# Shaping a nanobody against PqqD

The surface this nanobody covers is a set of beta strands and the helices beside them, where aromatic and aliphatic side chains lie among threonines. It belongs to coenzyme PQQ synthesis protein D (PqqD) from Actinomycetes.

Target sequence: MTLSSDVTVTDTGTGMVLLNERTGRYWTLNGTGRTVVRALMSGRPVQDAVDELTTLHPAYAERVAEDVEALLTSLVEAKVVLS

Starting nanobody: EVQLVESGGGLVQPGGSLRLSCAASGRTFSTYNMAWYRQAPGKGRELVAGILTDGAPFYADSVKGRFTISRDNAKNTLYLQMNSLRPEDTAVYYCAADRPIRSPGGGGVLYEVDYWGQGTLVTVSS

Here is the predicted structure of the unmutated complex.
């Protein structure tokens, strides 16, 4: 699972913007989404991001995994992430 | 309803500068992410720069370091300062107000254009 080569990434300090330069559409990501995308950009598996977020927020571990799955599904559908 | 009117286009030599303005009227300007798009002859529209409601900017790679997007919410105005212009920057430049569409699982929000301006022509040529 990797970012499309059409995508430009901007770190906004509190989050991130993913711009698809082919379509002109963009996503704004919060801190959770930023962690997921940084793992992908480093060539790490998505599970590393889930593990990191779960360590930081153990009481919400199931919600984190569900949110990451929903985010990735949407990014794949938008062709921002390639699987 | 939001109406967007661009101005500031014109003819400029390579290496020159222009400042585009976009006057917004209608609904509250401050609640929109704003963007500049451009369309060169024979090409599709491409996003050049965007600016979030909190003022955070983002840019297409081709204009990073040369263009600066900004907004003045008190004046309902969006700006694009274009420096070090090149012939390939020749295009009609459009102001856009973007709306959120579906938020997936709380991790992010997708945006797309809700309102377009009429465009202003920028020609970079000796």
């Amino acid at each position: 699972m990797t970012l499309s080569s059409d995508v430009t990434v901007t770190d906004t300090g509190t989050g991130m913007v993913l711009l698809n330069e082919r379509t002109g559409r963009y996503w704004t990501l919060n801190g959770t989404g930023r962690t997921v995308v940084r793992a992908l950009m480093s060539g790490r598996p998505v599970q590393d991001a889930v593990d990191e977020l779960t360590t930081l927020h153990p009481a919400y571990a199931e919600r984190v995994a569900e949110d990451v799955e929903a985010l990735l599904t949407s990014l794949v559908e938008a062709k921002v992430v390639l699987s | 309803e939001v109406q967007l009117v661009e101005s500031g286009g014109g003819l400029v030599q390579p290496g020159g500068s222009l400042r585009l303005s976009c006057a917004a009227s209608g609904r509250t300007f401050s609640t929109y992410n704003m963007a500049w798009y451009r369309q060169a002859p024979g090409k599709g529209r491409e996003l050049v720069a965007g600016i979030l409601t909190d003022g955070a900017p983002f840019y297409a790679d081709s204009v990073k370091g040369r263009f600066t997007i900004s907004r003045d919410n008190a004046k309902n105005t969006l700006y694009l300062q274009m420096n070090s212009l090149r012939p390939e920057d020749t295009a009609v430049y459009y102001c856009a107000a973007d709306r959120p569409i579906r938020s997936p699982g709380g991790g992010g929000v997708l945006y797309e254009v809700d309102y377009w301006g009429q465009g202003t022509l920028v020609t970079v040529s000796s």

Numbering runs sequentially along each chain, without an antibody scheme. All structures and changes in binding here come from computation, not experiment.

At the outset, the binder's CDR2 loop lies across the strands, while CDR3 pairs backbone to backbone with target Y26, T28 and N30. Each round makes substitutions in the parent sequence, the best binder so far.

## Round 1: L52T

Q: Does L52T improve the fit to the target?

A: No, predicted binding worsens. In CDR2, L52 rests against target V17 and T28, whereas threonine only grazes T28. The shorter, more polar side chain probably leaves this patch poorly covered.

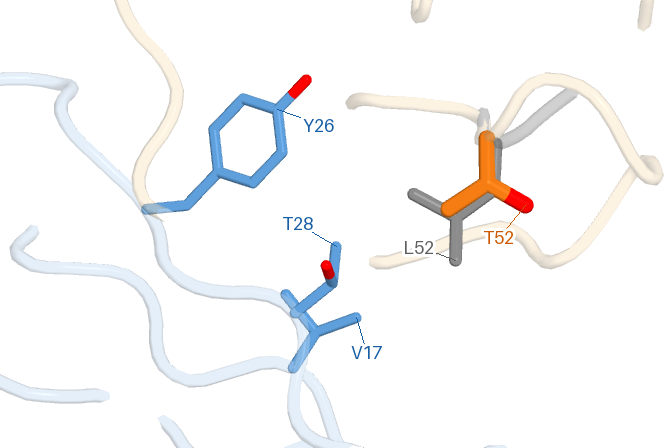
L52T near target V17, Y26 and T28, with the old side chain gray, the new one orange and target residues blue. Only one of the repeated predictions is pictured each time, with dashes for its possible hydrogen bonds; some don't hold up in repeat predictions, and the text doesn't count them.

## Round 2: Y111F

Q: Up, down or flat: where does Y111F take binding?

A: Flat, as modelled, so tyrosine stays. Either ring at this CDR3 position contacts target Y26 and T28, and the backbone hydrogen bond to Y26 persists, although binder P104 slips off target S74. The hydroxyl seems dispensable.

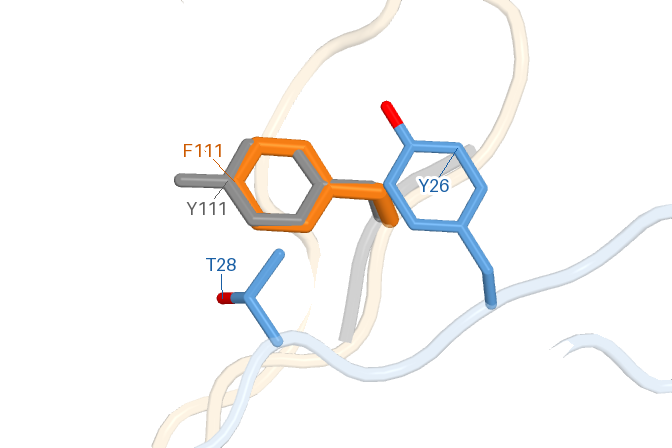
Y111F beside target Y26 and T28.

## Round 3: L52V

Q: Say the binder carries L52V. Gain, loss or no real change?

A: A predicted loss. Valine is hydrophobic, yet it only brushes target V17 and T28, which leucine covers. Taken with threonine, this suggests that reach matters here.

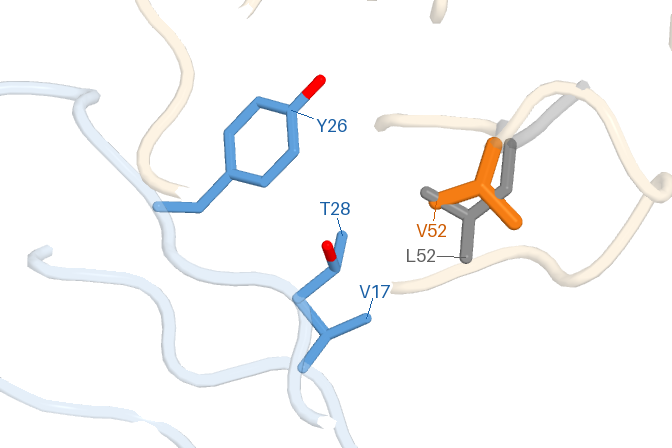
L52V with target V17, Y26 and T28.

## Round 4: P104M+V109T

Q: Does P104M+V109T make the surfaces more complementary?

A: No, computed binding is about the same, and neither CDR3 substitution is kept. Methionine meets target W27, L71 and S74 just as proline does. Binder position 109 bonds to target T28 through its backbone, which threonine can supply as well as valine.

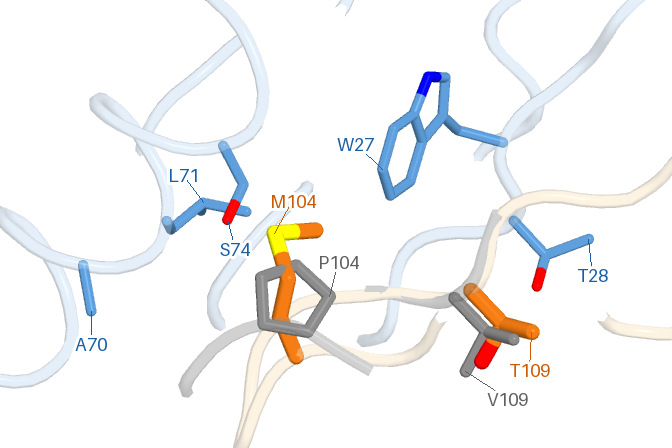
P104M+V109T with target W27, T28, L71 and S74.

## Round 5: N33F+L110W

Q: Does binding go up, go down or stay flat with N33F+L110W?

A: Sharply down, in the prediction. In the parent sequence, N33 of CDR1 hydrogen-bonds to target Y26, and L110 of CDR3 lies against target R25 and W27. The variant cannot be placed reliably, so its contacts are unknown. Losing the polar amide or adding bulk at either site could be responsible.

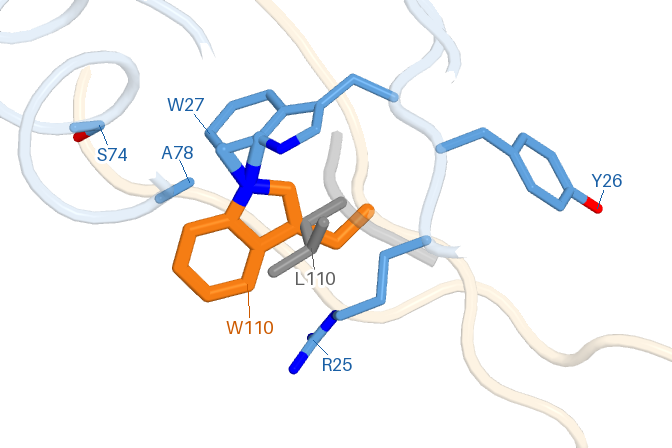
L110W with target R25, Y26 and W27.

## Round 6: G105S+L110F

Q: Suppose CDR3 takes G105S+L110F. Gain, loss or neither?

A: No real change is predicted, so the parent sequence stands. Phenylalanine keeps leucine's contacts with target R25 and W27, and serine, like glycine, only skims the target. Binder S103 gains contact with target W27 and a hydrogen bond to S74, but binder P104 leaves that serine and binder G107 loses its bond to target N30. These shifts may cancel.

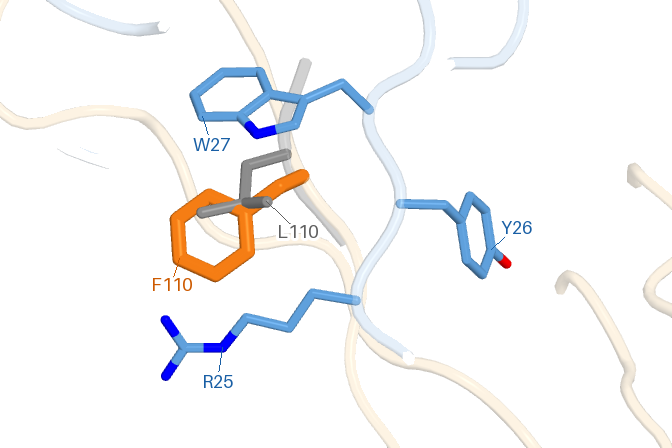
L110F beside target R25, Y26 and W27.

## Round 7: Y111R

Q: Does Y111R improve complementarity?

A: Yes, predicted binding improves, and R111 enters the parent sequence. Arginine's long stem lies against target Y26 and T28 as the ring did, with the same backbone bond, while binder P104 loses touch with target S74. These contacts do not explain the gain.

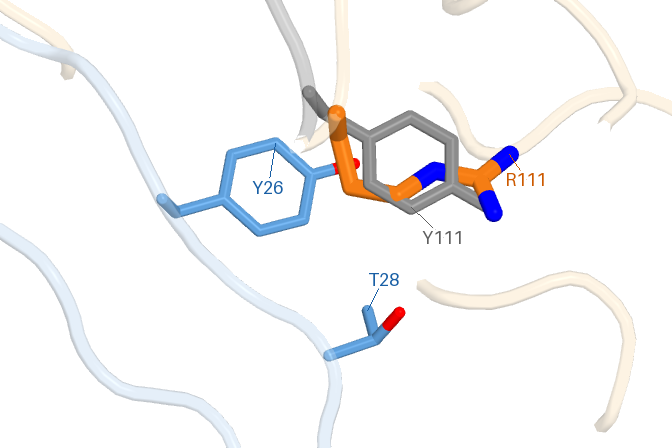
Y111R beside target Y26 and T28.

## Round 8: L52W+Y59F+G106K+V109T

Q: Up, down or flat for L52W+Y59F+G106K+V109T?

A: Far down, as computed. In CDR2, W52 contacts target T28 in place of V17, and position 59 stays peripheral. In CDR3, K106 reaches target D67 and T109 adds a hydrogen bond with target T28. However, the whole binder shifts, breaking the bonds from its N33 to target Y26 and from its framework Y37 to the backbone of target G24. Tryptophan's bulk may force the move, though nothing isolates it.

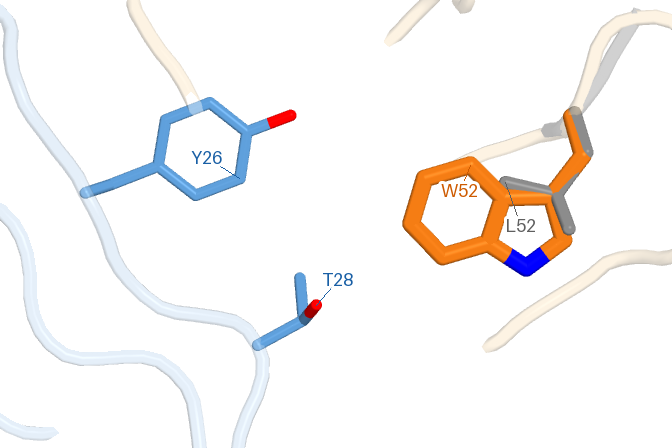
L52W near target Y26 and T28, with the old binder laid onto the new pose.

## Round 9: G107I+L110P

Q: Say we put G107I+L110P into CDR3. Gain, loss or no real change?

A: A predicted gain, and both are carried forward. Isoleucine keeps glycine's backbone bond to target N30 and adds a side chain that nestles among target N30, T32, G33, D67, V68 and L71. Proline retains target W27 but gives up R25. The newly buried surface is the likelier cause, but the two substitutions are not tested apart.

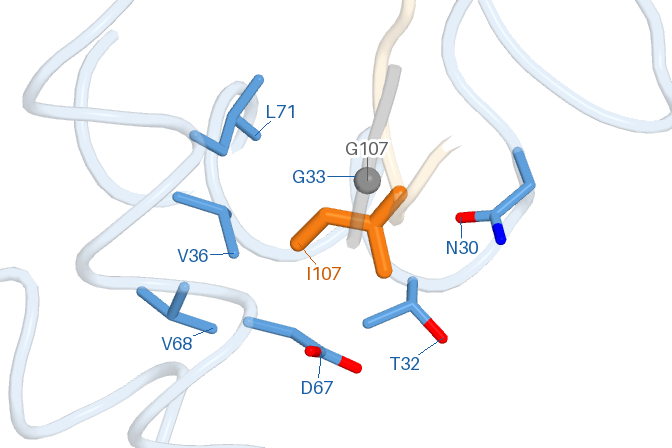
G107I among target N30, T32, G33, D67, V68 and L71.

## Round 10: L52N+P57S

Q: Does L52N+P57S give CDR2 a better fit?

A: No, modelled binding is far worse. Asparagine hardly reaches target V17, which leucine covers, while position 57 stays at the fringe of target T10. Binder N33 and Y37 again lose their hydrogen bonds. A polar amide probably suits the valine poorly, and removing proline may loosen the loop.

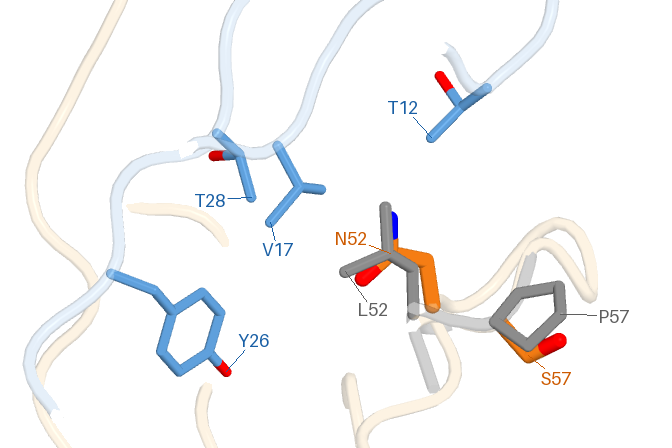
L52N+P57S with target T12, V17, Y26 and T28.

## Round 11: F58W

Q: Which way does F58W move binding: up, down or flat?

A: Steeply down, by prediction. F58 of CDR2 sits on target T10, V17 and Y26. Tryptophan also reaches target L19, and binder D61 meets target T8, but binder N33 and Y37 lose their hydrogen bonds. The larger ring may push these neighbors out of alignment.

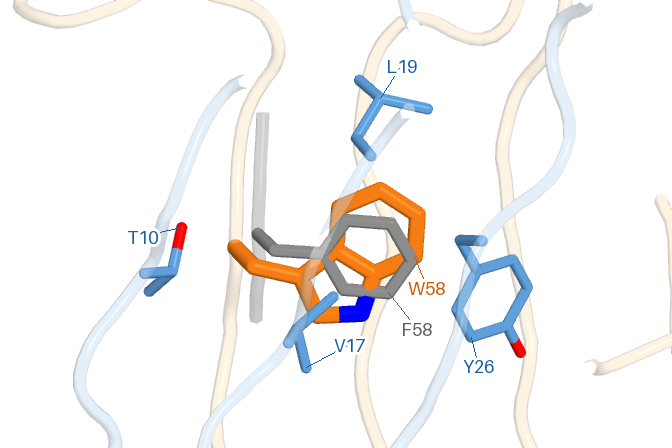
F58W with target T10, V17, L19 and Y26.

## Round 12: N33V+F58I

Q: Suppose we introduce N33V+F58I. Gain, loss or neither?

A: A large predicted loss. Valine cannot make asparagine's hydrogen bond to target Y26, while isoleucine keeps phenylalanine's partners without its flat face. Binder D61 gains a bond to target T8, but binder Y37 and L52 let go of target G24 and V17, respectively. Either substitution could be at fault.

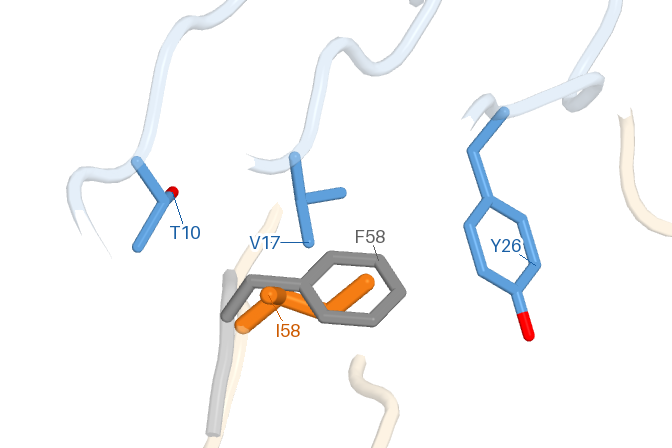
F58I with target T10, V17 and Y26.

## Round 13: F58Y

Q: Does F58Y improve the match to the target?

A: No, computed binding worsens greatly. The ring still covers target T10, V17 and Y26, but Y26 loses its hydrogen bond to binder N33 and its packing against binder D98. Even an added hydroxyl appears to disturb this cluster.

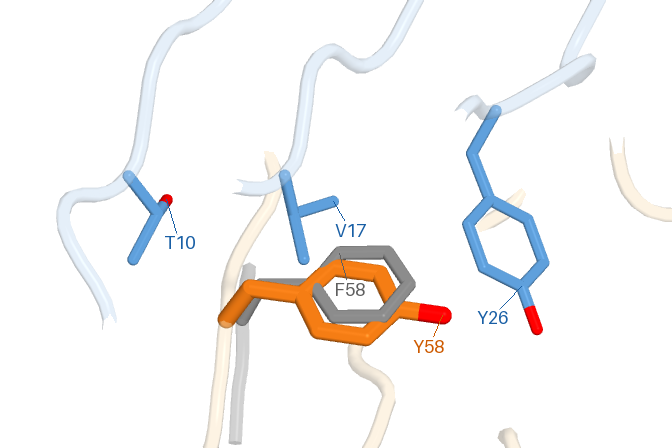
F58Y with target T10, V17 and Y26.

## Round 14: A56G+F58I+I107V+R111N

Q: Up, down or flat with A56G+F58I+I107V+R111N?

A: Far down, in the prediction, with no dependable pose to inspect. Each substitution shrinks a contacting side chain: A56 on target T12, F58 and R111 around target Y26, and I107 against the target's helices. The combined loss of packing is a plausible cause.

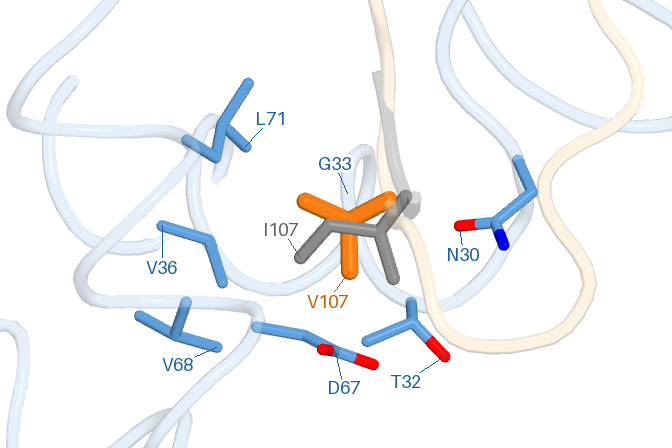
I107V among target N30, T32, D67 and L71.

## Round 15: T31S+I101V+G108F+R111Y

Q: Say we make T31S+I101V+G108F+R111Y. Gain, loss or no real change?

A: A computed gain, and all four join the parent sequence. Where G108 of CDR3 only skims the surface, phenylalanine settles among target W27, L29, L71, S74, L75 and A78. Binder positions 31 and 101 make no lasting contact before or after, and Y111 keeps arginine's partners. Binder Y37 loses its bond to target G24, and binder I107 withdraws from target G33 and V68. Filling a largely hydrophobic hollow probably outweighs those losses, though F108 is never tested alone.

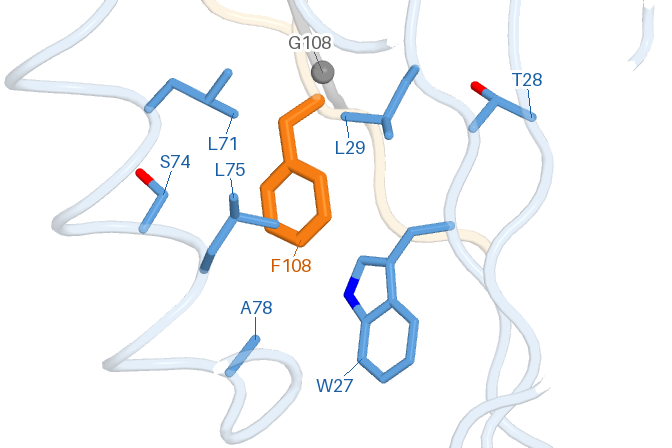
G108F among target W27, L29, L71, S74, L75 and A78.

## Round 16: L52N+A56T+F58G+F108V

Q: Does L52N+A56T+F58G+F108V improve complementarity?

A: No, predicted binding is much worse, and the binder's placement becomes uncertain. In the parent sequence, L52, A56 and F58 cover the region around target T12, V17 and Y26, while F108 fills the hollow beside target W27. Removing both rings and the leucine likely weakens both patches.

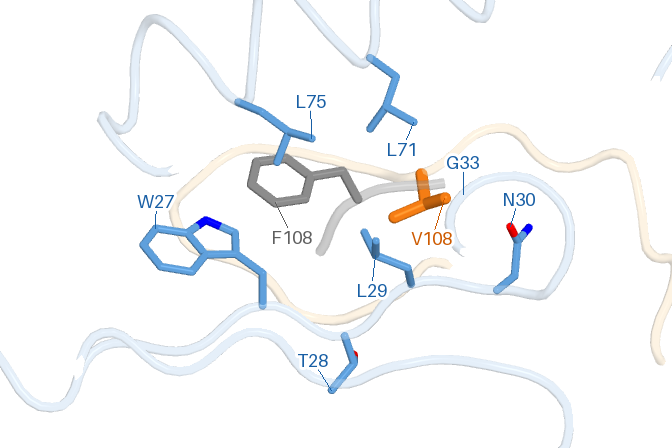
F108V with target W27, L29, L71 and L75.

## What this surface asks of a binder

The best design comes from round 15 and is predicted to bind far better than the start. It carries T31S+I101V+G107I+G108F+L110P, with position 111 back to tyrosine.

Final sequence: EVQLVESGGGLVQPGGSLRLSCAASGRTFSSYNMAWYRQAPGKGRELVAGILTDGAPFYADSVKGRFTISRDNAKNTLYLQMNSLRPEDTAVYYCAADRPVRSPGGIFVPYEVDYWGQGTLVTVSS

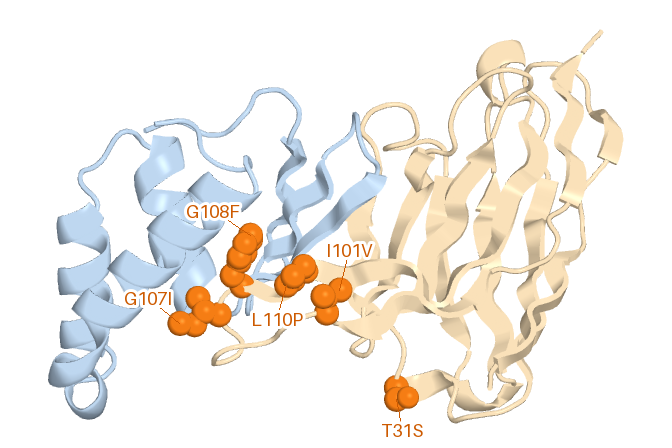
The final complex, with the target pale blue, the binder pale orange and side chains that differ from the start as orange spheres.

The predictions favor a CDR3 whose backbone at 107, 109 and 111 pairs with target N30, T28 and Y26, and whose hydrophobic side chains reach toward the helices. Isoleucine at 107 and phenylalanine at 108 do this, although each arrives with other substitutions. Binder position 111 accepts an aromatic ring or arginine, and 104 and 110 allow some variety.

Over the strands, the predictions favor keeping the binder's leucine at 52 and phenylalanine at 58, with its polar N33 and D98 hydrogen-bonding to target Y26. They disfavor shorter or polar residues at 52, a larger or hydroxylated ring at 58, and trimming several packing side chains at once.